Student: How does a helical minibinder cover a surface where greasy side chains lie among polar and charged ones? It has to bury the former without leaving the latter short of partners. The target here is the ribosomal processing cysteine protease Prp, from the Terrabacteria group.

Target sequence: MIKYEFKKVKTIVELTVSGHANYKKHGEDIVCASVSTALILSANLIERMGYIKHIELEVNDGYFYLKVHQSSEVVEQVLINLVETLIELEQQYPKYIKNQKEG

Starting binder, 94 residues: SAKDARRLKRVLSLFEQIVELLEKALNVLRKGEGSVEIAESFRKQFSDIFNEIFSILSKMEDKDLAKAFGIVAFTAQRLSDALIGLILEQAAAN

Tutor: This binder lays its first and third helices against a mostly helical site. The structures and outcomes we discuss are all model predictions, so experiments might show something different. Each design is compared with the baseline, meaning the best design so far.

Student: Take A82Y, in helix 3. Binder Ala82 only grazes target Gln77. What does tyrosine do?

Tutor: Predicted binding is about the same, so the baseline stays. Tyr82 rests against Gln77 and hydrogen-bonds to target Glu73. Elsewhere, binder Leu12 settles against target Thr37, while a backbone hydrogen bond between binder Ala76 and target Asn81 disappears. These changes may offset one another.

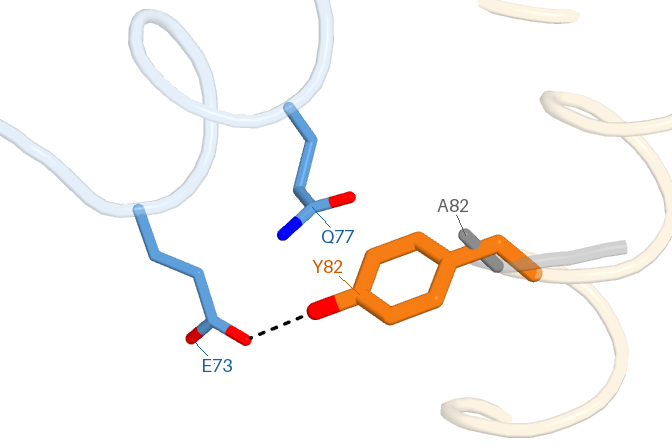
A82Y beside target Glu73 and Gln77, with the old side chain gray, the new one orange and target residues blue. Dashes in these pictures mark polar contacts in a single prediction; the discussion ignores those that don't recur across predictions.

Student: What about L79Y? Binder Leu79 lies against target Gln77 and Asn81.

Tutor: It comes out behind in the prediction, and leucine stays. The variant cannot be placed reliably, so its contacts are unknown. Perhaps the longer, rigid ring does not fit the space that leucine occupies.

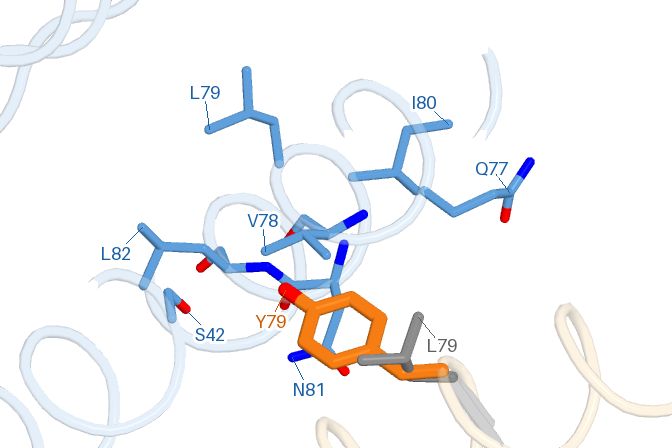
L79Y laid onto the earlier design's pose, near target Gln77, Val78 and Asn81.

Student: In helix 1, Leu12 just brushes target Thr37. How does L12Y fare?

Tutor: It is predicted to be tolerated, but is not carried forward. Tyrosine makes only glancing contact with target Ile40, so its extra size apparently buries little.

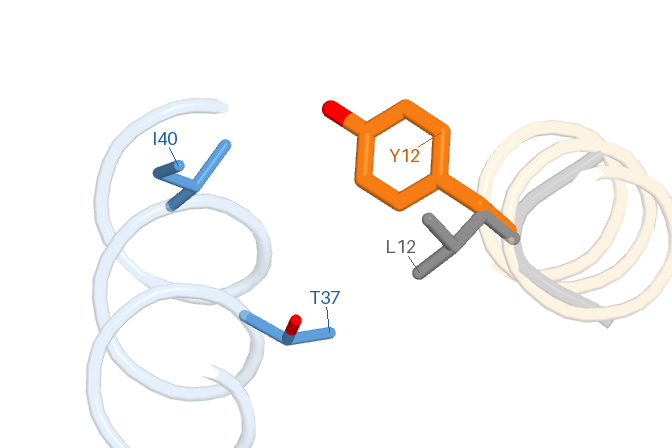
L12Y with target Thr37 and Ile40.

Student: Binder Ile71 sits against target Glu88, Leu89 and Gln92. What happens with I71H?

Tutor: Predicted binding is weaker, so isoleucine remains. There is no dependable structure to explain why. One possibility is that this spot needs a nonpolar side chain to cover Leu89 and the carbon stems of its polar neighbors.

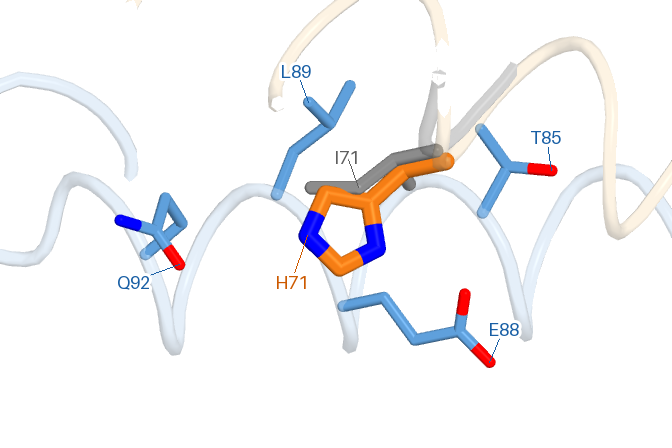
I71H among target Thr85, Glu88, Leu89 and Gln92.

Student: E20D shortens an acid in helix 1 that hardly reaches target Arg48. Does that matter?

Tutor: The prediction is essentially unchanged, and Glu20 stays. Asp20 does form a salt bridge with Arg48, but such pairs often add little because water already stabilizes both charges.

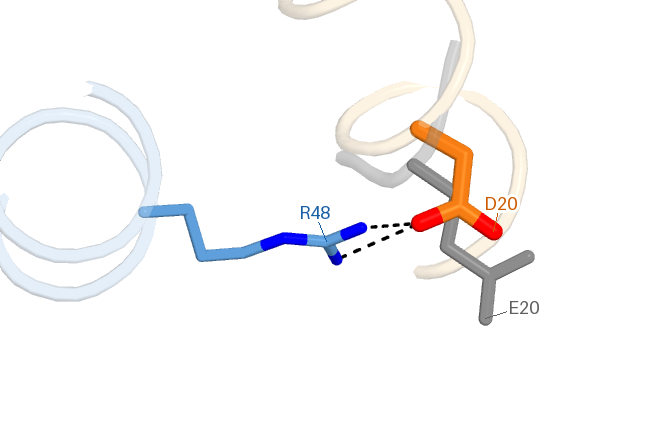
E20D next to target Arg48.

Student: Binder Glu23 both leans on that arginine and forms a salt bridge with it. What does E23L do?

Tutor: It comes out level in the prediction and is not kept. Leu23 contacts target Leu45, Arg48 and Met49, while binder Glu20 takes over the salt bridge. Nonpolar contact and a substitute charge partner plausibly make up for the missing acid.

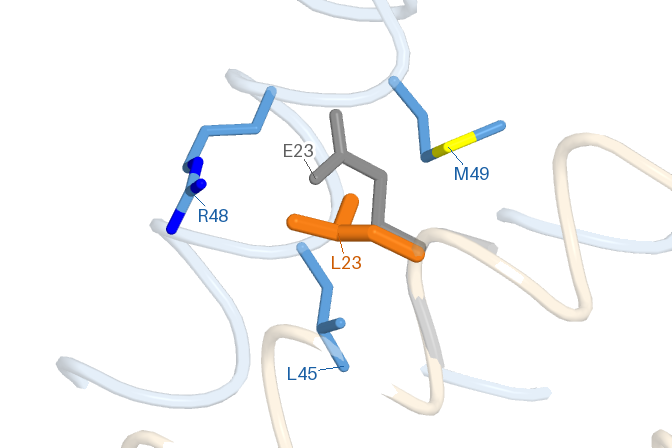
E23L with target Leu45, Arg48 and Met49.

Student: Farther along helix 1, Leu26 touches target Leu45, Met49 and Val74. And L26H?

Tutor: That gives a large predicted gain and becomes the baseline. Binder His26 keeps Met49 and Val74, gives up Leu45, and both touches and hydrogen-bonds to target Tyr51. Binder Leu79 also picks up target Val78. The likely advantage is a ring that covers nonpolar surface while offering a polar partner to Tyr51.

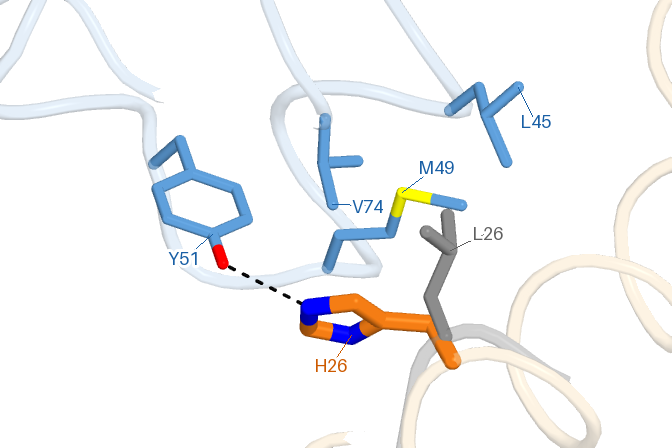
L26H among target Leu45, Met49, Tyr51 and Val74.

Student: F15L replaces a ring in helix 1 that rests on target Leu41. How does it compare?

Tutor: It comes out ahead in the prediction and joins the baseline. Leu15 touches the same Leu41, so the contacts alone do not explain the difference. Leucine may simply fit the space more comfortably.

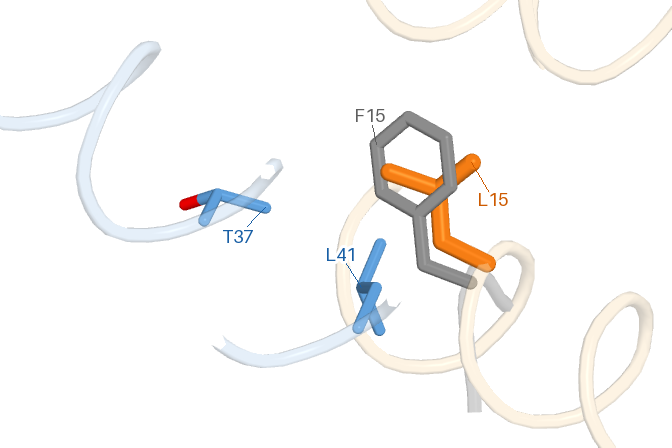
F15L beside target Thr37 and Leu41.

Student: In helix 3, Ala76 has that backbone hydrogen bond with target Asn81. What comes of A76F?

Tutor: Predicted binding is stronger, and this substitution is carried forward too. Phe76 reaches target Leu41, and binder Val72 gains contact with target Ala38. The Asn81 bond is no longer seen, and binder Lys67 loses contact with target Tyr93. The ring probably fills nonpolar space that alanine leaves empty.

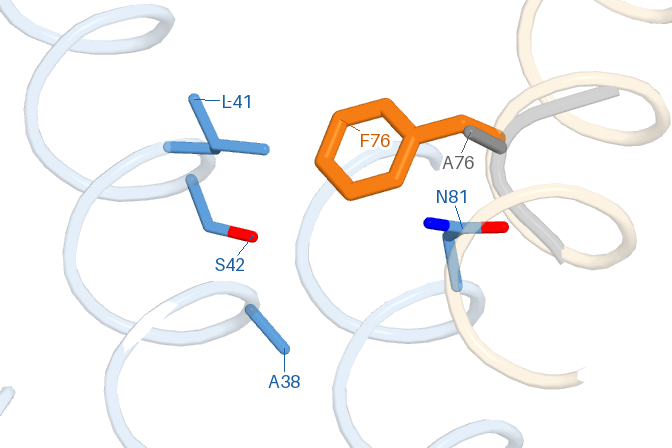
A76F with target Ala38, Leu41, Ser42 and Asn81.

Student: Binder Thr75 touches target Thr85 and hydrogen-bonds to it. What is the effect of T75L?

Tutor: There is no clear predicted change, so the baseline keeps threonine. Leu75 contacts target Asn81, Glu84 and Thr85, with a backbone hydrogen bond to Asn81. Binder Glu20 pairs with target Arg48 and binder Lys67 regains target Tyr93, but binder Arg78 loses its salt bridge to target Glu88. It looks like an even trade.

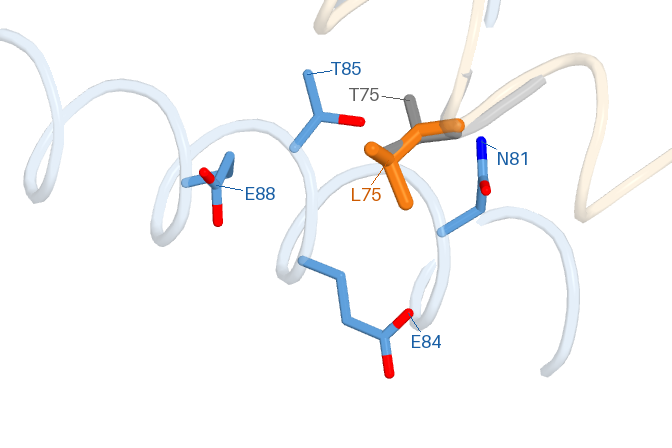
T75L near target Asn81, Glu84, Thr85 and Glu88.

Student: And L22N, where the helix 1 leucine meets target Leu45?

Tutor: That is predicted to be damaging, and it is dropped. Asn22 still touches Leu45, but an amide pressed against hydrocarbon probably sheds water without getting hydrogen bonds in return. A salt bridge appears between binder Glu20 and target Arg48, evidently without making up the difference.

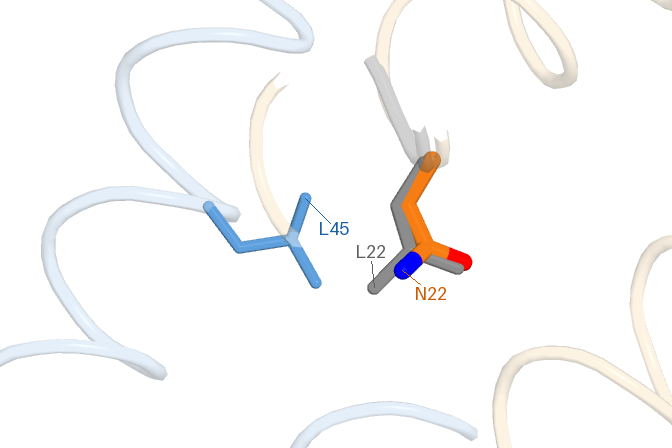
L22N beside target Leu45.

Student: Val72, in helix 3, nestles against target Ser34 and Ala38. How does V72M do?

Tutor: It brings a large predicted loss, so valine stays. Met72 keeps Ala38 but trades Ser34 for target Thr37 and Thr85, and binder Ala68 gains a backbone hydrogen bond with Ser34. Those contacts do not obviously account for the loss. Small target residues let helices approach closely, and a long side chain may disturb that fit.

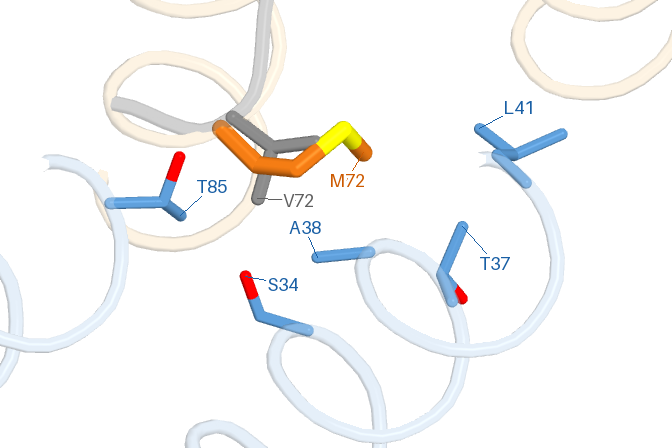
V72M among target Ser34, Thr37, Ala38 and Thr85.

Student: Consider H26Y+S55D+T75G. Binder His26 contacts target Met49, Tyr51 and Val74, Ser55 in helix 2 has no lasting target contact, and binder Thr75 bonds to target Thr85. What is the result?

Tutor: The design ties with the baseline in the prediction and is not adopted. Tyr26 keeps histidine's partners, including the hydrogen bond to Tyr51. Asp55 stays out of the interface, Gly75 makes a backbone hydrogen bond with target Asn81, and binder Lys67 touches target Tyr93. Either polar ring may serve at position 26, though simultaneous substitutions could hide opposing effects.

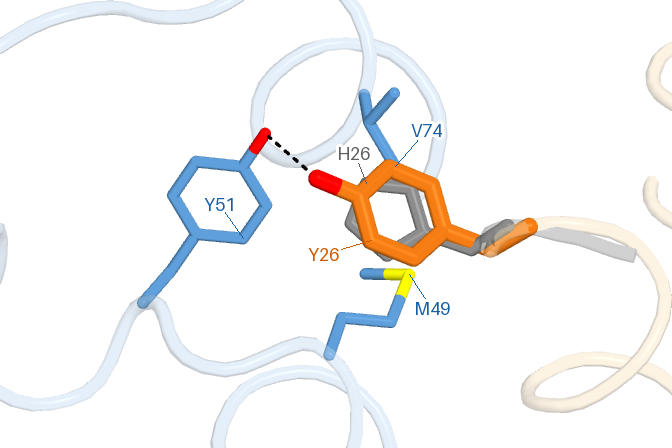
H26Y with target Met49, Tyr51 and Val74.

Student: Binder Phe74 only skims target Glu88. What does F74R change?

Tutor: Very little in predicted binding, so the baseline stands. Arg74 finds no steady partner on the target in this design. Placing opposite charges near each other does not guarantee a salt bridge.

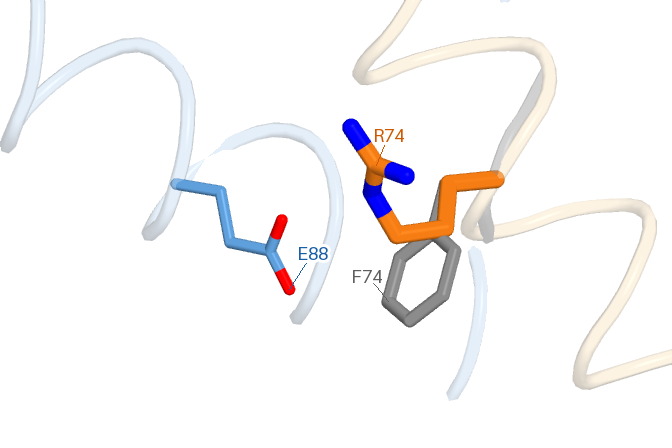
F74R near target Glu88.

Student: What about F74R+T75L+A82Y? In the baseline, Phe74 and Ala82 lightly touch target Glu88 and Gln77, respectively, and Thr75 bonds to target Thr85.

Tutor: The combination is predicted to be advantageous and becomes the baseline. Arg74 now forms a salt bridge with Glu88. Leu75 lies among target Ala38, Asn81, Leu82 and Thr85, while Tyr82 covers target Glu73, Val74 and Gln77 and hydrogen-bonds to Glu73. Binder Arg78 gives up Glu88 and bonds to the Asn81 backbone, and binder Asp64 and Lys67 both settle against target Tyr93.

Each substitution is neutral alone, although A82Y has that result on an earlier baseline. Together they may seat helix 3 a little differently, but no single one can take the credit.

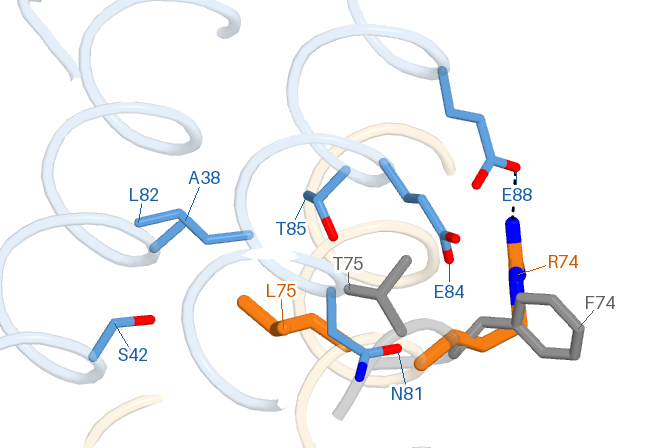
T75L and F74R with target Ala38, Asn81, Leu82, Thr85 and Glu88.

Student: Binder Asp64 now touches target Tyr93 and shares a backbone hydrogen bond with it. How about D64V?

Tutor: It is predicted to be tolerated, with no gain to carry forward. Val64 preserves both interactions and adds contact with target Ile30. The bond runs through the backbone, which may be why the acid is dispensable.

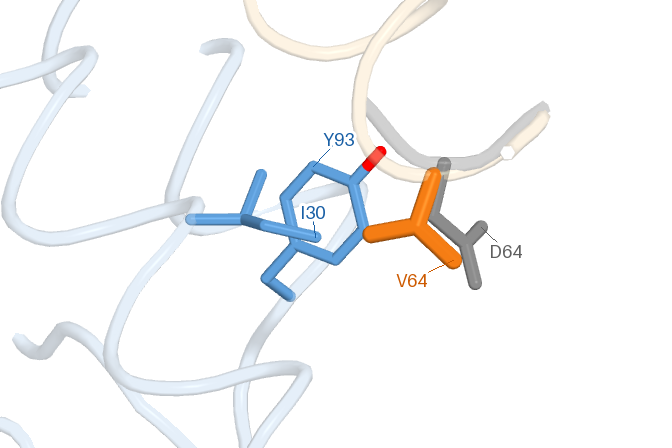
D64V beside target Ile30 and Tyr93.

Student: In this baseline, Glu20 forms a salt bridge with target Arg48. E20K reverses the charge. What follows?

Tutor: Predicted binding holds steady, and Glu20 is retained. Lys20 lies against Arg48 despite their like charges. With aspartate, glutamate and lysine all faring similarly, this charge pair probably contributes little.

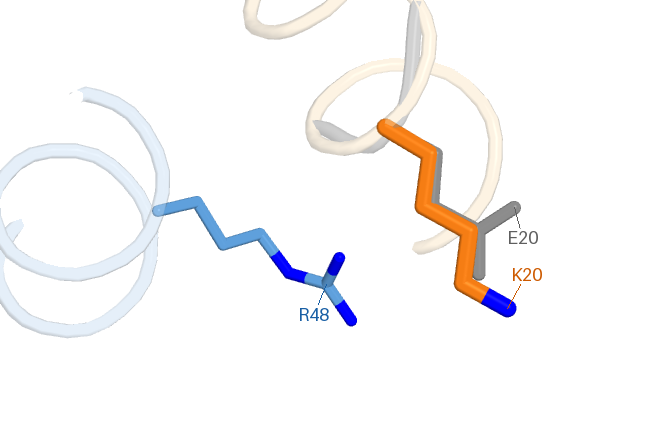
E20K next to target Arg48.

Student: Leu65, near the start of helix 3, contacts target Ile30. What does L65Y do?

Tutor: It comes out neither ahead nor behind in the prediction, so leucine stays. Tyr65 rests on the same Ile30, suggesting that there is room for a ring but little for it to add.

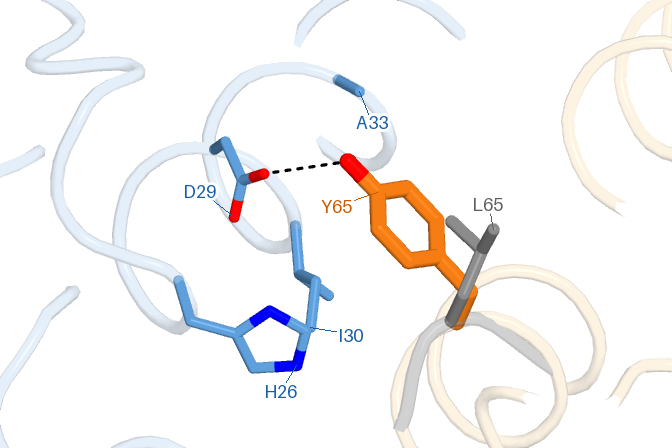
L65Y with target His26, Asp29, Ile30 and Ala33.

Student: And L65E, which puts an acid where that leucine meets target Ile30?

Tutor: Again the prediction is about even, and the baseline is unchanged. Glu65 still touches Ile30, though it sits near the like charge of target Glu28. Binder Val72 gains target Thr37, while binder Asp64 and Lys67 no longer rest on target Tyr93, nor binder Ile71 on target Gln92. Position 65 seems permissive, perhaps because each side chain offers Ile30 some carbon surface.

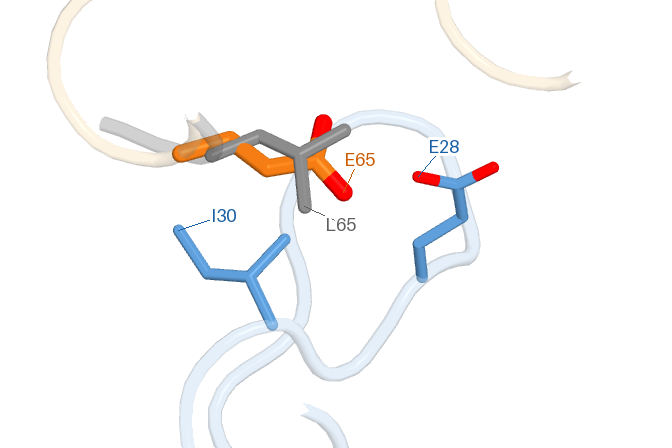
L65E near target Glu28 and Ile30.

Student: Which design is best overall?

Tutor: The one carrying F15L+L26H+F74R+T75L+A76F+A82Y. Its predicted binding is far stronger than that of the start, and its interface is modelled with confidence.

Its sequence: SAKDARRLKRVLSLLEQIVELLEKAHNVLRKGEGSVEIAESFRKQFSDIFNEIFSILSKMEDKDLAKAFGIVARLFQRLSDYLIGLILEQAAAN

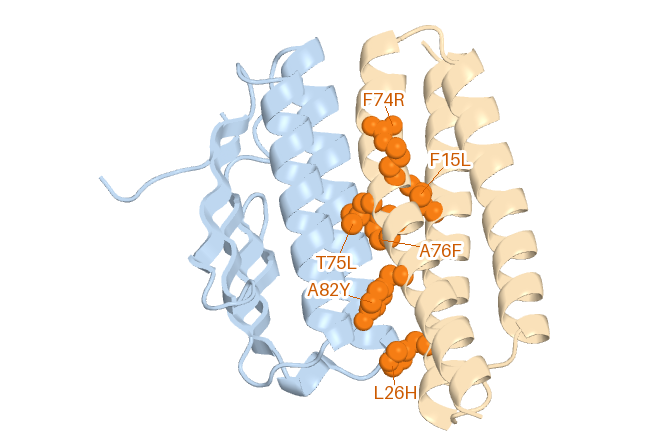
The whole final complex, with the target pale blue, the binder pale orange and side chains that differ from the start as orange spheres.

Student: So what does this target want from a binder?

Tutor: The predictions favor a closely fitted nonpolar core with polar partners around it. On helix 1, that means leucines at 15 and 22 against target Leu41 and Leu45, and above all a hydrogen-bonding ring such as histidine at 26, facing target Tyr51.

On helix 3, they favor Ile71 against target Leu89, compact Val72 against target Ser34 and Ala38, Phe76 on target Leu41, and Leu79 by target Val78. Binder Arg74, Leu75 and Tyr82 help as a group, supplying a salt bridge, nonpolar contact and a hydrogen bond. Binder positions 12, 20, 23, 64 and 65 accept the alternatives tried.

The substitutions to avoid, by these predictions, are polar replacements like asparagine at 22 or histidine at 71, a bulky tyrosine at 79, and especially a long methionine at 72.